Nanobody substitutions against an anti-sigma factor antagonist

The target was the anti-sigma factor antagonist from a Rhodothermaceae bacterium, possibly a single domain of it: MSLNITWEFEDGIRVALLNGRVDSRNALLFKETVVGELEGDDRALILDFVSLDYISSAGLRVVLELAKLYSAPRQFLICGLSSAVQEVFEISGFTQIIKIYKTLEQARDSL

The starting nanobody, numbered sequentially along the chain, was: DVQLQASGGGSVQAGGSLRLSCVASQNISLILVMGWYRQVPGSQRERVALIGKSLIKYAGSVEGRFTISRDNAKNSIYLQMNNLKPEDSAVYYCRAADDGVYWGQGTQVTVSS

The two are predicted to dock like this:
Amino acid sequence: MSLNITWEFEDGIRVALLNGRVDSRNALLFKETVVGELEGDDRALILDFVSLDYISSAGLRVVLELAKLYSAPRQFLICGLSSAVQEVFEISGFTQIIKIYKTLEQARDSL
Amino acid sequence: DVQLQASGGGSVQAGGSLRLSCVASQNISLILVMGWYRQVPGSQRERVALIGKSLIKYAGSVEGRFTISRDNAKNSIYLQMNNLKPEDSAVYYCRAADDGVYWGQGTQVTVSS
């Protein structure tokens, strides 16, 4: 029922590996945790959804806010969306704002 | 742009206490995450403590001895450092993270045995 985030970092690329759930109770903590880990010279942030079981509308709003915070010159990418979450991102227009990849490897390769 | 001014450093004997202050140029209630980092010459900066509205996090080496707090009315965050050890000696930096990462000037903490 909680969110756990683990991190990978290499060559200016920072990856948040999301595990568990994001809902209205922890959406702000999710945002603050991601922002607290960033370095000023990072060139990209990737959110990896592979192990995320659930994300609420409040969580999706945070993803949008992070994308706006970490726009150019930094890149903001996401990967590993389930089919259901992918569809919500498409309907909401997020694909026009955020680069979305099937896998972490594909997201890394785009950089 | 966020400007940060850190103060409160000094020299103290082991076991002593110090309180660091960091004043921000803008309303800290609008800043997502603030914190304290420290650096010993020749090493990378290390995170000491972070604070947000929901987030409080400490480095394991300082947990139980240091306390981060914020005072929105004074536009400040603080680091209360108790039971100081010589290995806590470093330059301490205040950090704000929002749409970017912003650093204050360092304040020296020196703990003698």

All structures and binding outcomes here were computational predictions, and none was measured.

The first design carried p.Arg95Val in the nanobody's CDR3, where the arginine hydrogen-bonded to the backbone of target Gly36 and Leu38. The result was a large predicted loss, and the complex could not be modelled reliably. Arginine can reach backbone carbonyls where a helix gives way to a loop, and a short, nonpolar valine probably left that anchor unfilled. The starting sequence remained the working design.

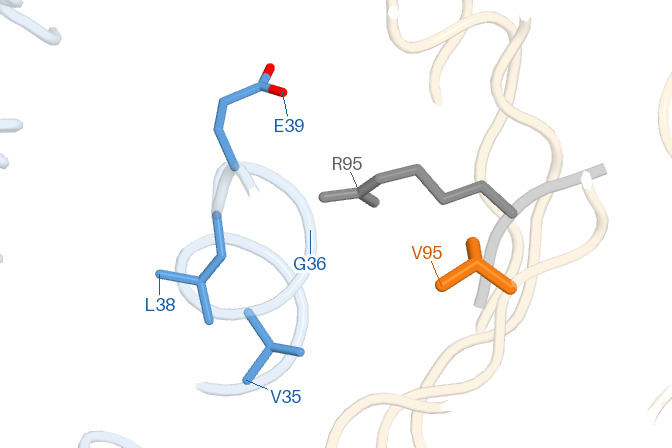
The p.Arg95Val substitution near target Val35, Gly36, Leu38 and Glu39, with the old side chain gray, the new one orange and target residues blue. In every panel, a dashed line is a polar contact in that particular model; the discussion ignores those that don't recur across predictions.

Next came p.Ile56Leu, at a CDR2 position with no consistent target contact. It scored above the starting sequence and became the working design. Leucine made no regular contact either, so the interface did not explain the gain, though an effect on the loop's shape was possible.

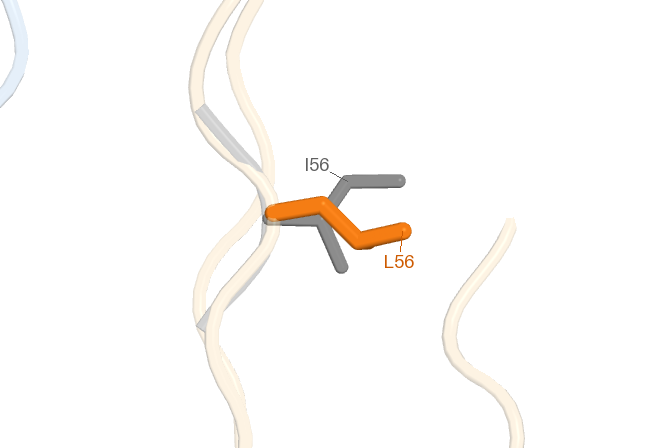
The p.Ile56Leu substitution, with no target residue near enough to draw.

In the same loop, p.Ser54Ala replaced a serine that rested against target Leu28 and Leu29 and made a backbone hydrogen bond to target Glu32. This brought a predicted gain and was carried forward. Alanine kept all those contacts, and losing the hydroxyl probably made the position a better match for the greasy leucines.

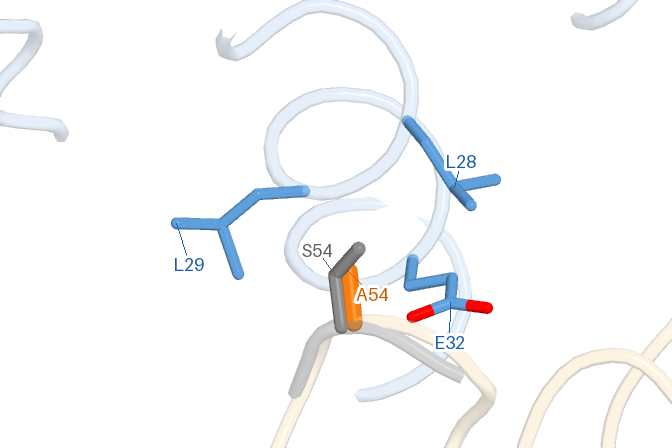
The p.Ser54Ala substitution beside target Leu28, Leu29 and Glu32.

With p.Gly100Leu, a side chain was added to a CDR3 glycine that only grazed target Arg74. The design scored level with the working design and was set aside. Leucine also just brushed Arg74, so its bulk apparently found little to bury itself against.

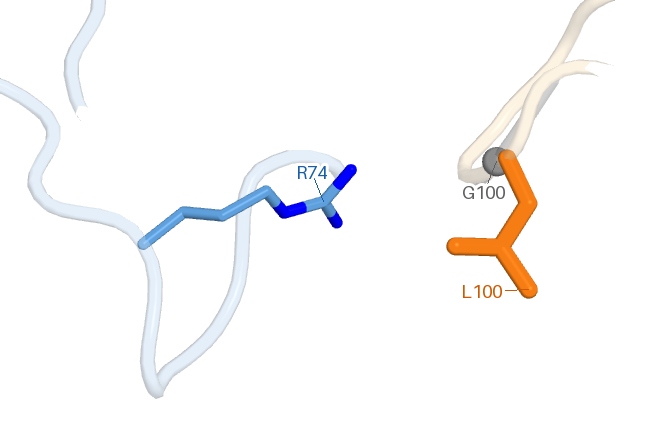
The p.Gly100Leu substitution near target Arg74.

The design p.Gly52Asn + p.Lys53Phe altered adjacent CDR2 residues. Gly52 lay in faint contact with target Glu32, and Lys53 made a backbone hydrogen bond to it. The pair scored far below the working design and yielded no dependable binding arrangement. Asparagine may have crowded the glycine's space, or phenylalanine may have suited the acidic neighbor poorly, but the two effects could not be separated.

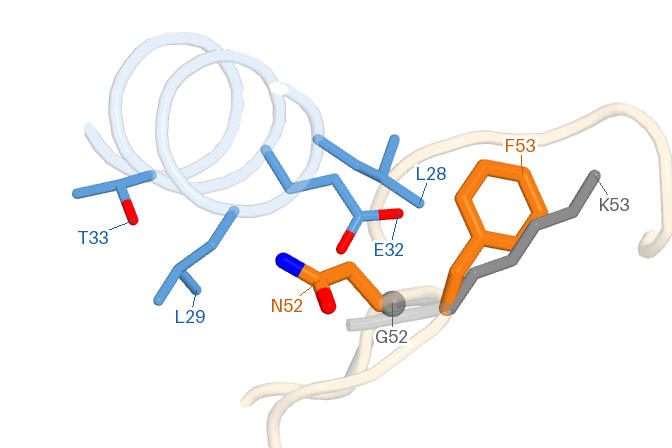
The p.Gly52Asn + p.Lys53Phe variant overlaid on the earlier design's pose, with target Leu28, Leu29, Glu32 and Thr33.

Another pairing, p.Gly52Asn + p.Asp98Met, changed that glycine beside target Glu32 along with a CDR3 aspartate that skimmed target Val35, Leu69 and Tyr70. A large predicted loss followed, again with an uncertain placement on the target. The asparagine common to both pairs became a suspect, although methionine could have contributed.

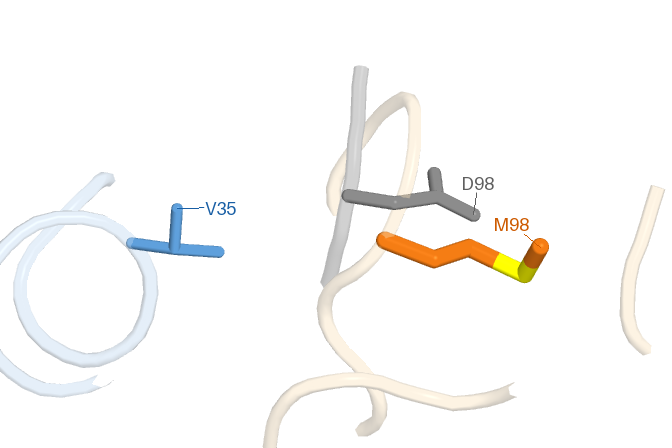
The p.Asp98Met substitution near target Val35.

The substitution p.Arg95Leu put a different hydrophobic residue in place of the arginine bonded to the backbone of target Gly36 and Leu38. It scored far below the working design. Leucine made no lasting target contact. The nanobody's Leu32 picked up target Glu32, and its Arg47 gained packing with target Glu37 and a hydrogen bond to the Gly36 backbone, but these did not compensate. Like valine, leucine has no side-chain hydrogen-bond donor, the likely reason for both losses.

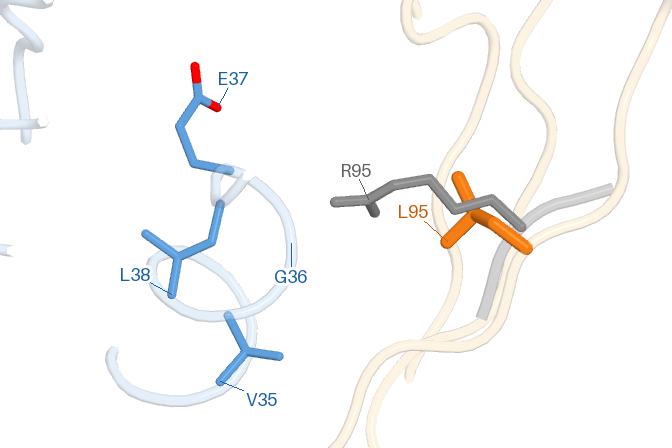
The p.Arg95Leu substitution with target Val35, Gly36, Glu37 and Leu38.

Two aromatic rings arrived with p.Val33Phe + p.Asp98Tyr. Val33 in CDR1 had nestled against target Glu32, Val35 and Gly36, while Asp98 lightly touched target Val35, Leu69 and Tyr70. The predicted loss was large, and no trustworthy model of the complex emerged. A ring at position 33 may have been too bulky so close to the target helix, though the tyrosine could also have been responsible.

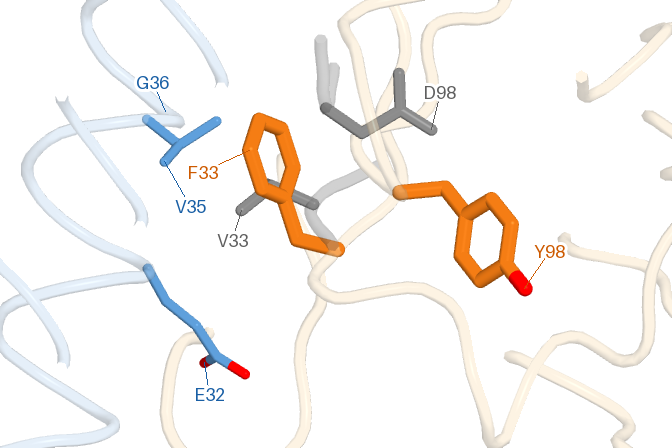
The p.Val33Phe + p.Asp98Tyr substitutions with target Glu32, Val35 and Gly36.

In p.Val33Pro + p.Ala54Leu, the valine facing target Glu32, Val35 and Gly36 changed together with the alanine that met target Leu28, Leu29 and Glu32. This design scored below the working design. Leucine preserved the alanine's contacts, but proline no longer reached Gly36. The nanobody's Leu32 also let go of target Lys31 and Val35, and its Val101 of target Glu39. New contacts from nanobody Lys53 to target Leu28, Lys57 to target Glu37 and Arg95 to the target's Val35 backbone did not offset this. Proline may have distorted CDR1, but neither substitution was tested alone.

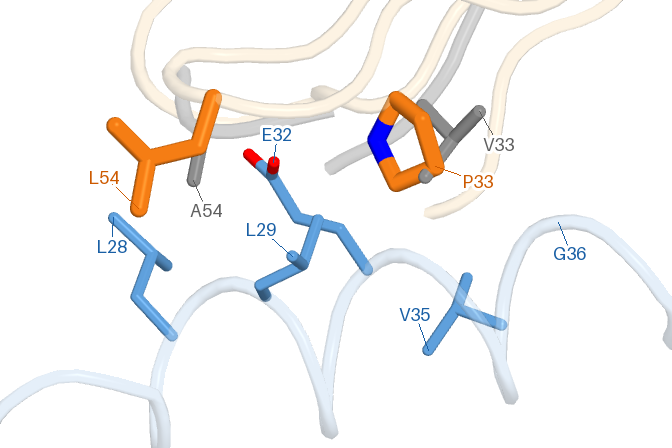
The p.Val33Pro + p.Ala54Leu substitutions with target Leu28, Leu29, Glu32, Val35 and Gly36.

The next design was p.Leu32Ile + p.Asp98Asn. The CDR1 leucine lay against target Lys31 and Val35, and the aspartate sat at the fringe of target Val35, Leu69 and Tyr70. Together they gave a predicted gain, and both entered the working design. Isoleucine kept Val35 and traded Lys31 for target Glu32 and Leu69, while asparagine only brushed Val35 and Leu69. A better fit on the hydrophobic patch could have helped, as could removing a charge beside it, so the credit belonged to the pair.

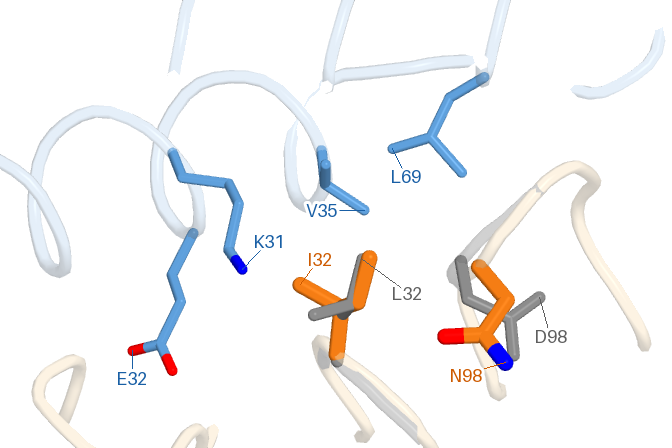
The p.Leu32Ile + p.Asp98Asn substitutions with target Lys31, Glu32, Val35 and Leu69.

A single substitution, p.Val33Leu, lengthened the side chain seated on target Glu32, Val35 and Gly36. It produced a predicted loss. Leucine held only Val35, while the nanobody's Ile32 lost target Glu32 and its Arg95 lost the hydrogen bond to target Gly36. Glycine leaves a shallow spot on a helix, and valine's compact, branched shape probably fitted it better than leucine, proline or phenylalanine.

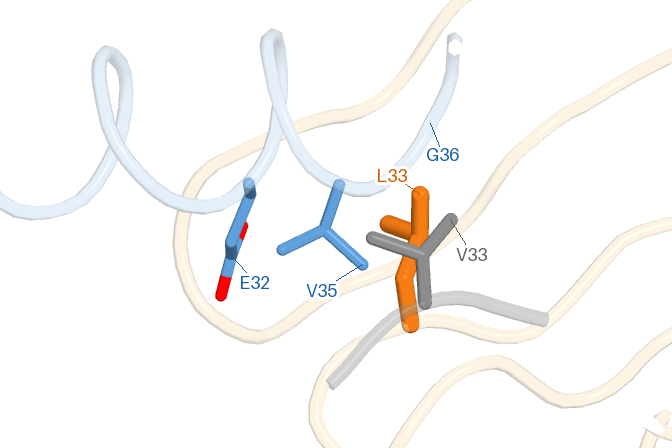
The p.Val33Leu substitution facing target Glu32, Val35 and Gly36.

In CDR3, p.Asp99Asn neutralized a residue that made a backbone hydrogen bond with target Arg74. Predicted binding was essentially unchanged, and aspartate stayed. Asparagine kept the bond, suggesting that the negative charge mattered little despite the nearby arginine.

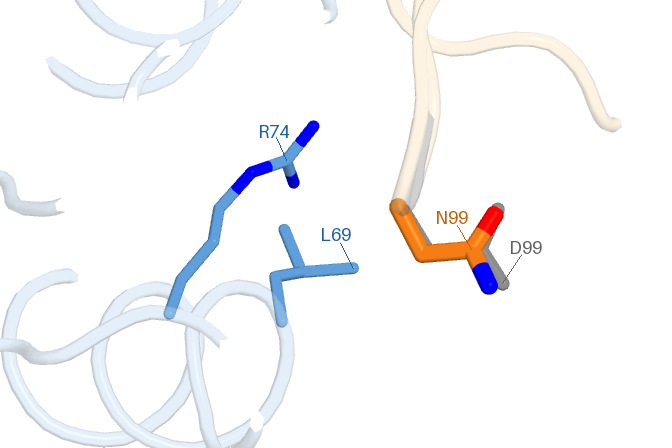
The p.Asp99Asn substitution near target Leu69 and Arg74.

The substitution p.Val101Ile enlarged a CDR3 residue resting on Glu39 and Gly40 in a target loop. It scored about the same as the working design and was not adopted. Isoleucine retained only Glu39, and the hydrogen bonds from nanobody Arg95 to target Gly36 and from nanobody Asp99 to target Arg74 disappeared. The contacts did not explain the tie, but it suggested that neither bond was indispensable.

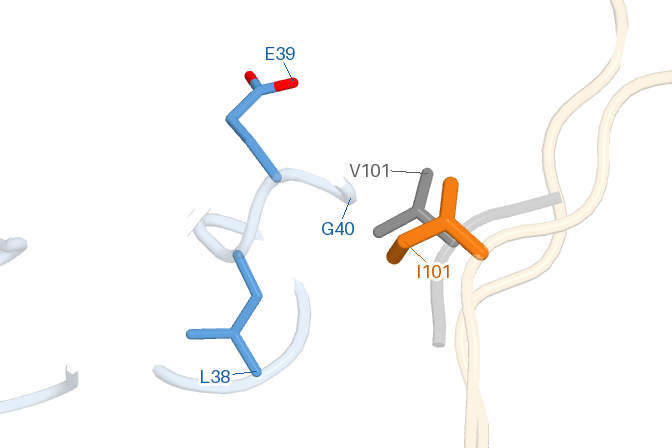
The p.Val101Ile substitution with target Leu38, Glu39 and Gly40.

Back in CDR2, p.Ala54Val added bulk where alanine touched target Leu28 and Leu29 and bonded through the backbone to target Glu32. There was neither a predicted gain nor a loss, so alanine remained. Valine made the same contacts, consistent with a site that preferred a small nonpolar residue to serine but did not reward extra size.

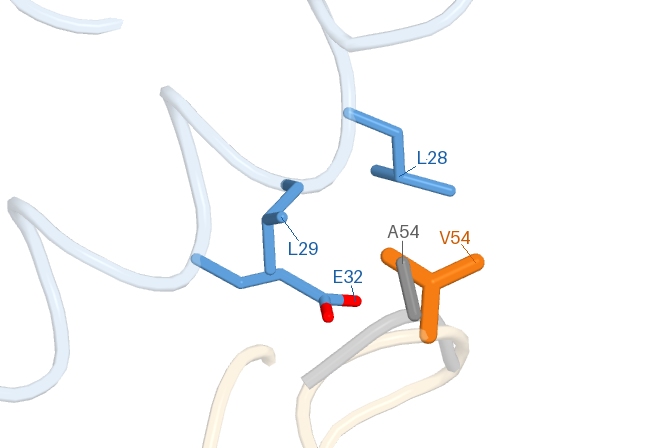
The p.Ala54Val substitution beside target Leu28, Leu29 and Glu32.

The design p.Gly52Leu changed only the glycine that skirted target Glu32. It scored far below the working design, with no credible docked structure. This time the loss could be assigned to position 52. Along with the asparagine designs, it suggested that the spot had little room for a side chain, or that the loop needed glycine's backbone freedom.

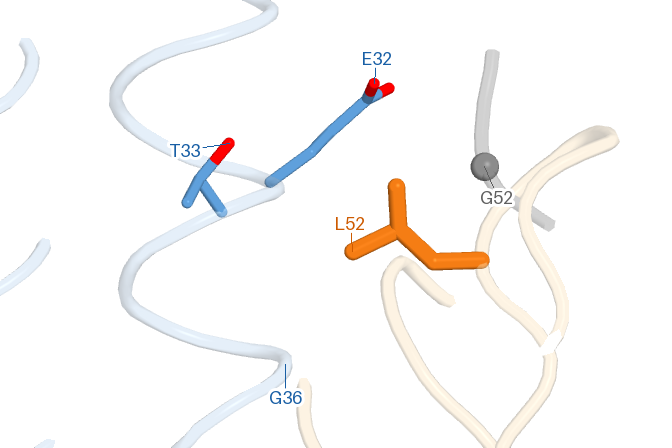
The p.Gly52Leu substitution near target Glu32, Thr33 and Gly36.

With p.Lys57Arg, one positive residue replaced another in CDR2. The lysine had formed a salt bridge with target Glu37 in the starting model but only grazed it in the working design. The prediction hardly moved, and lysine was kept. Arginine glanced off target Thr33 instead, so the position seemed peripheral with either residue.

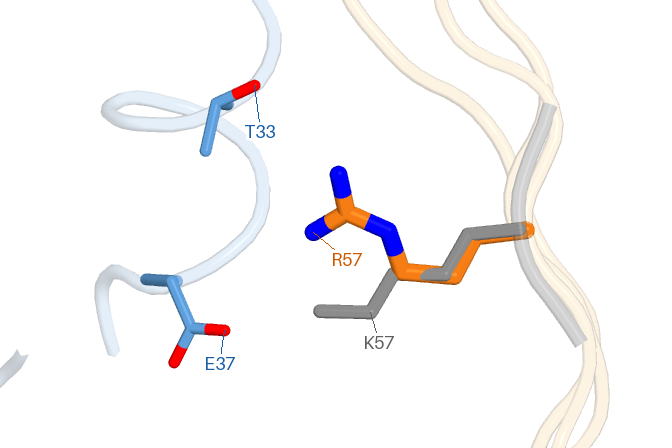
The p.Lys57Arg substitution near target Thr33 and Glu37.

The substitution p.Asp99Glu extended the acidic residue that shared a backbone hydrogen bond with target Arg74. It scored on a par with the working design, which stayed as it was. Glutamate lost the bond and made only slight contact with target Leu69 and Arg74, further evidence that this link contributed little.

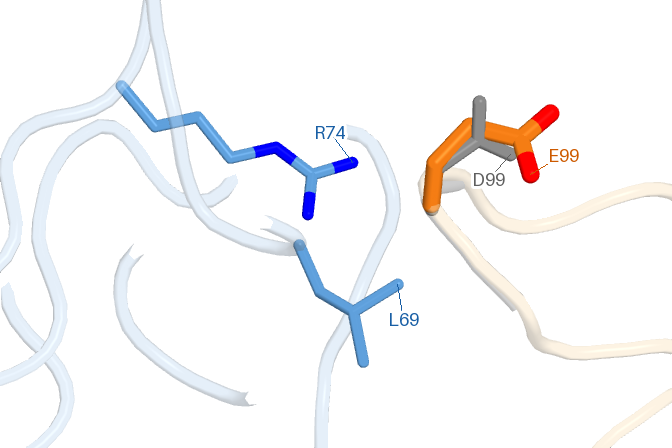
The p.Asp99Glu substitution with target Leu69 and Arg74.

The best design overall carried p.Leu32Ile + p.Ser54Ala + p.Ile56Leu + p.Asp98Asn. It showed a large predicted gain over the start, with a confidently modelled interface.

Its sequence was: DVQLQASGGGSVQAGGSLRLSCVASQNISLIIVMGWYRQVPGSQRERVALIGKALLKYAGSVEGRFTISRDNAKNSIYLQMNNLKPEDSAVYYCRAANDGVYWGQGTQVTVSS

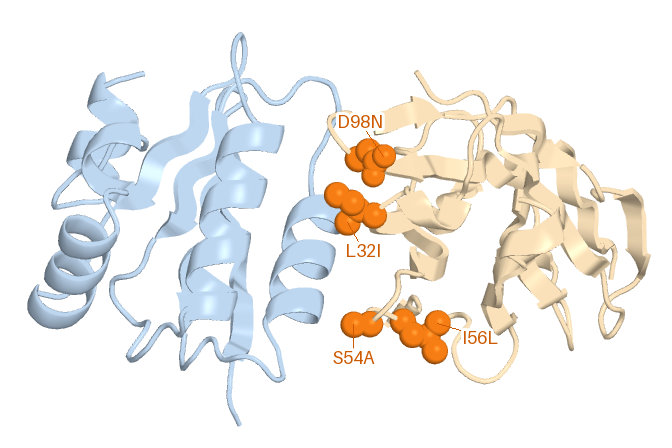
The final complex, with the target pale blue, the nanobody pale orange and side chains that differ from the start as orange spheres.

The predictions favored a nanobody that lay close along the target helix from Leu28 to Glu37 and reached the loop beyond. In CDR1, that meant a compact Val33 over target Glu32, Val35 and Gly36, beside a hydrophobic Ile32 reaching target Val35 and Leu69, whose gain came jointly with neutral Asn98. In CDR2, it meant glycine at 52, alanine or valine at 54 against target Leu28 and Leu29, and leucine at 56, with residues 53 to 55 making backbone hydrogen bonds to target Glu32. In CDR3, it meant the long, hydrogen-bond-donating Arg95 at the backbone of target Gly36 and Leu38. The nanobody's Arg47 salt bridge to target Glu37, Leu55 on target Leu29 and Ala97 on target Val35 also supported the modelled interface, though they were never varied.

Nanobody positions 57, 99, 100 and 101 tolerated the substitutions tried without a predicted gain. The changes the predictions argued against were a hydrophobic replacement for Arg95, an added side chain at position 52 and a bulkier residue at position 33.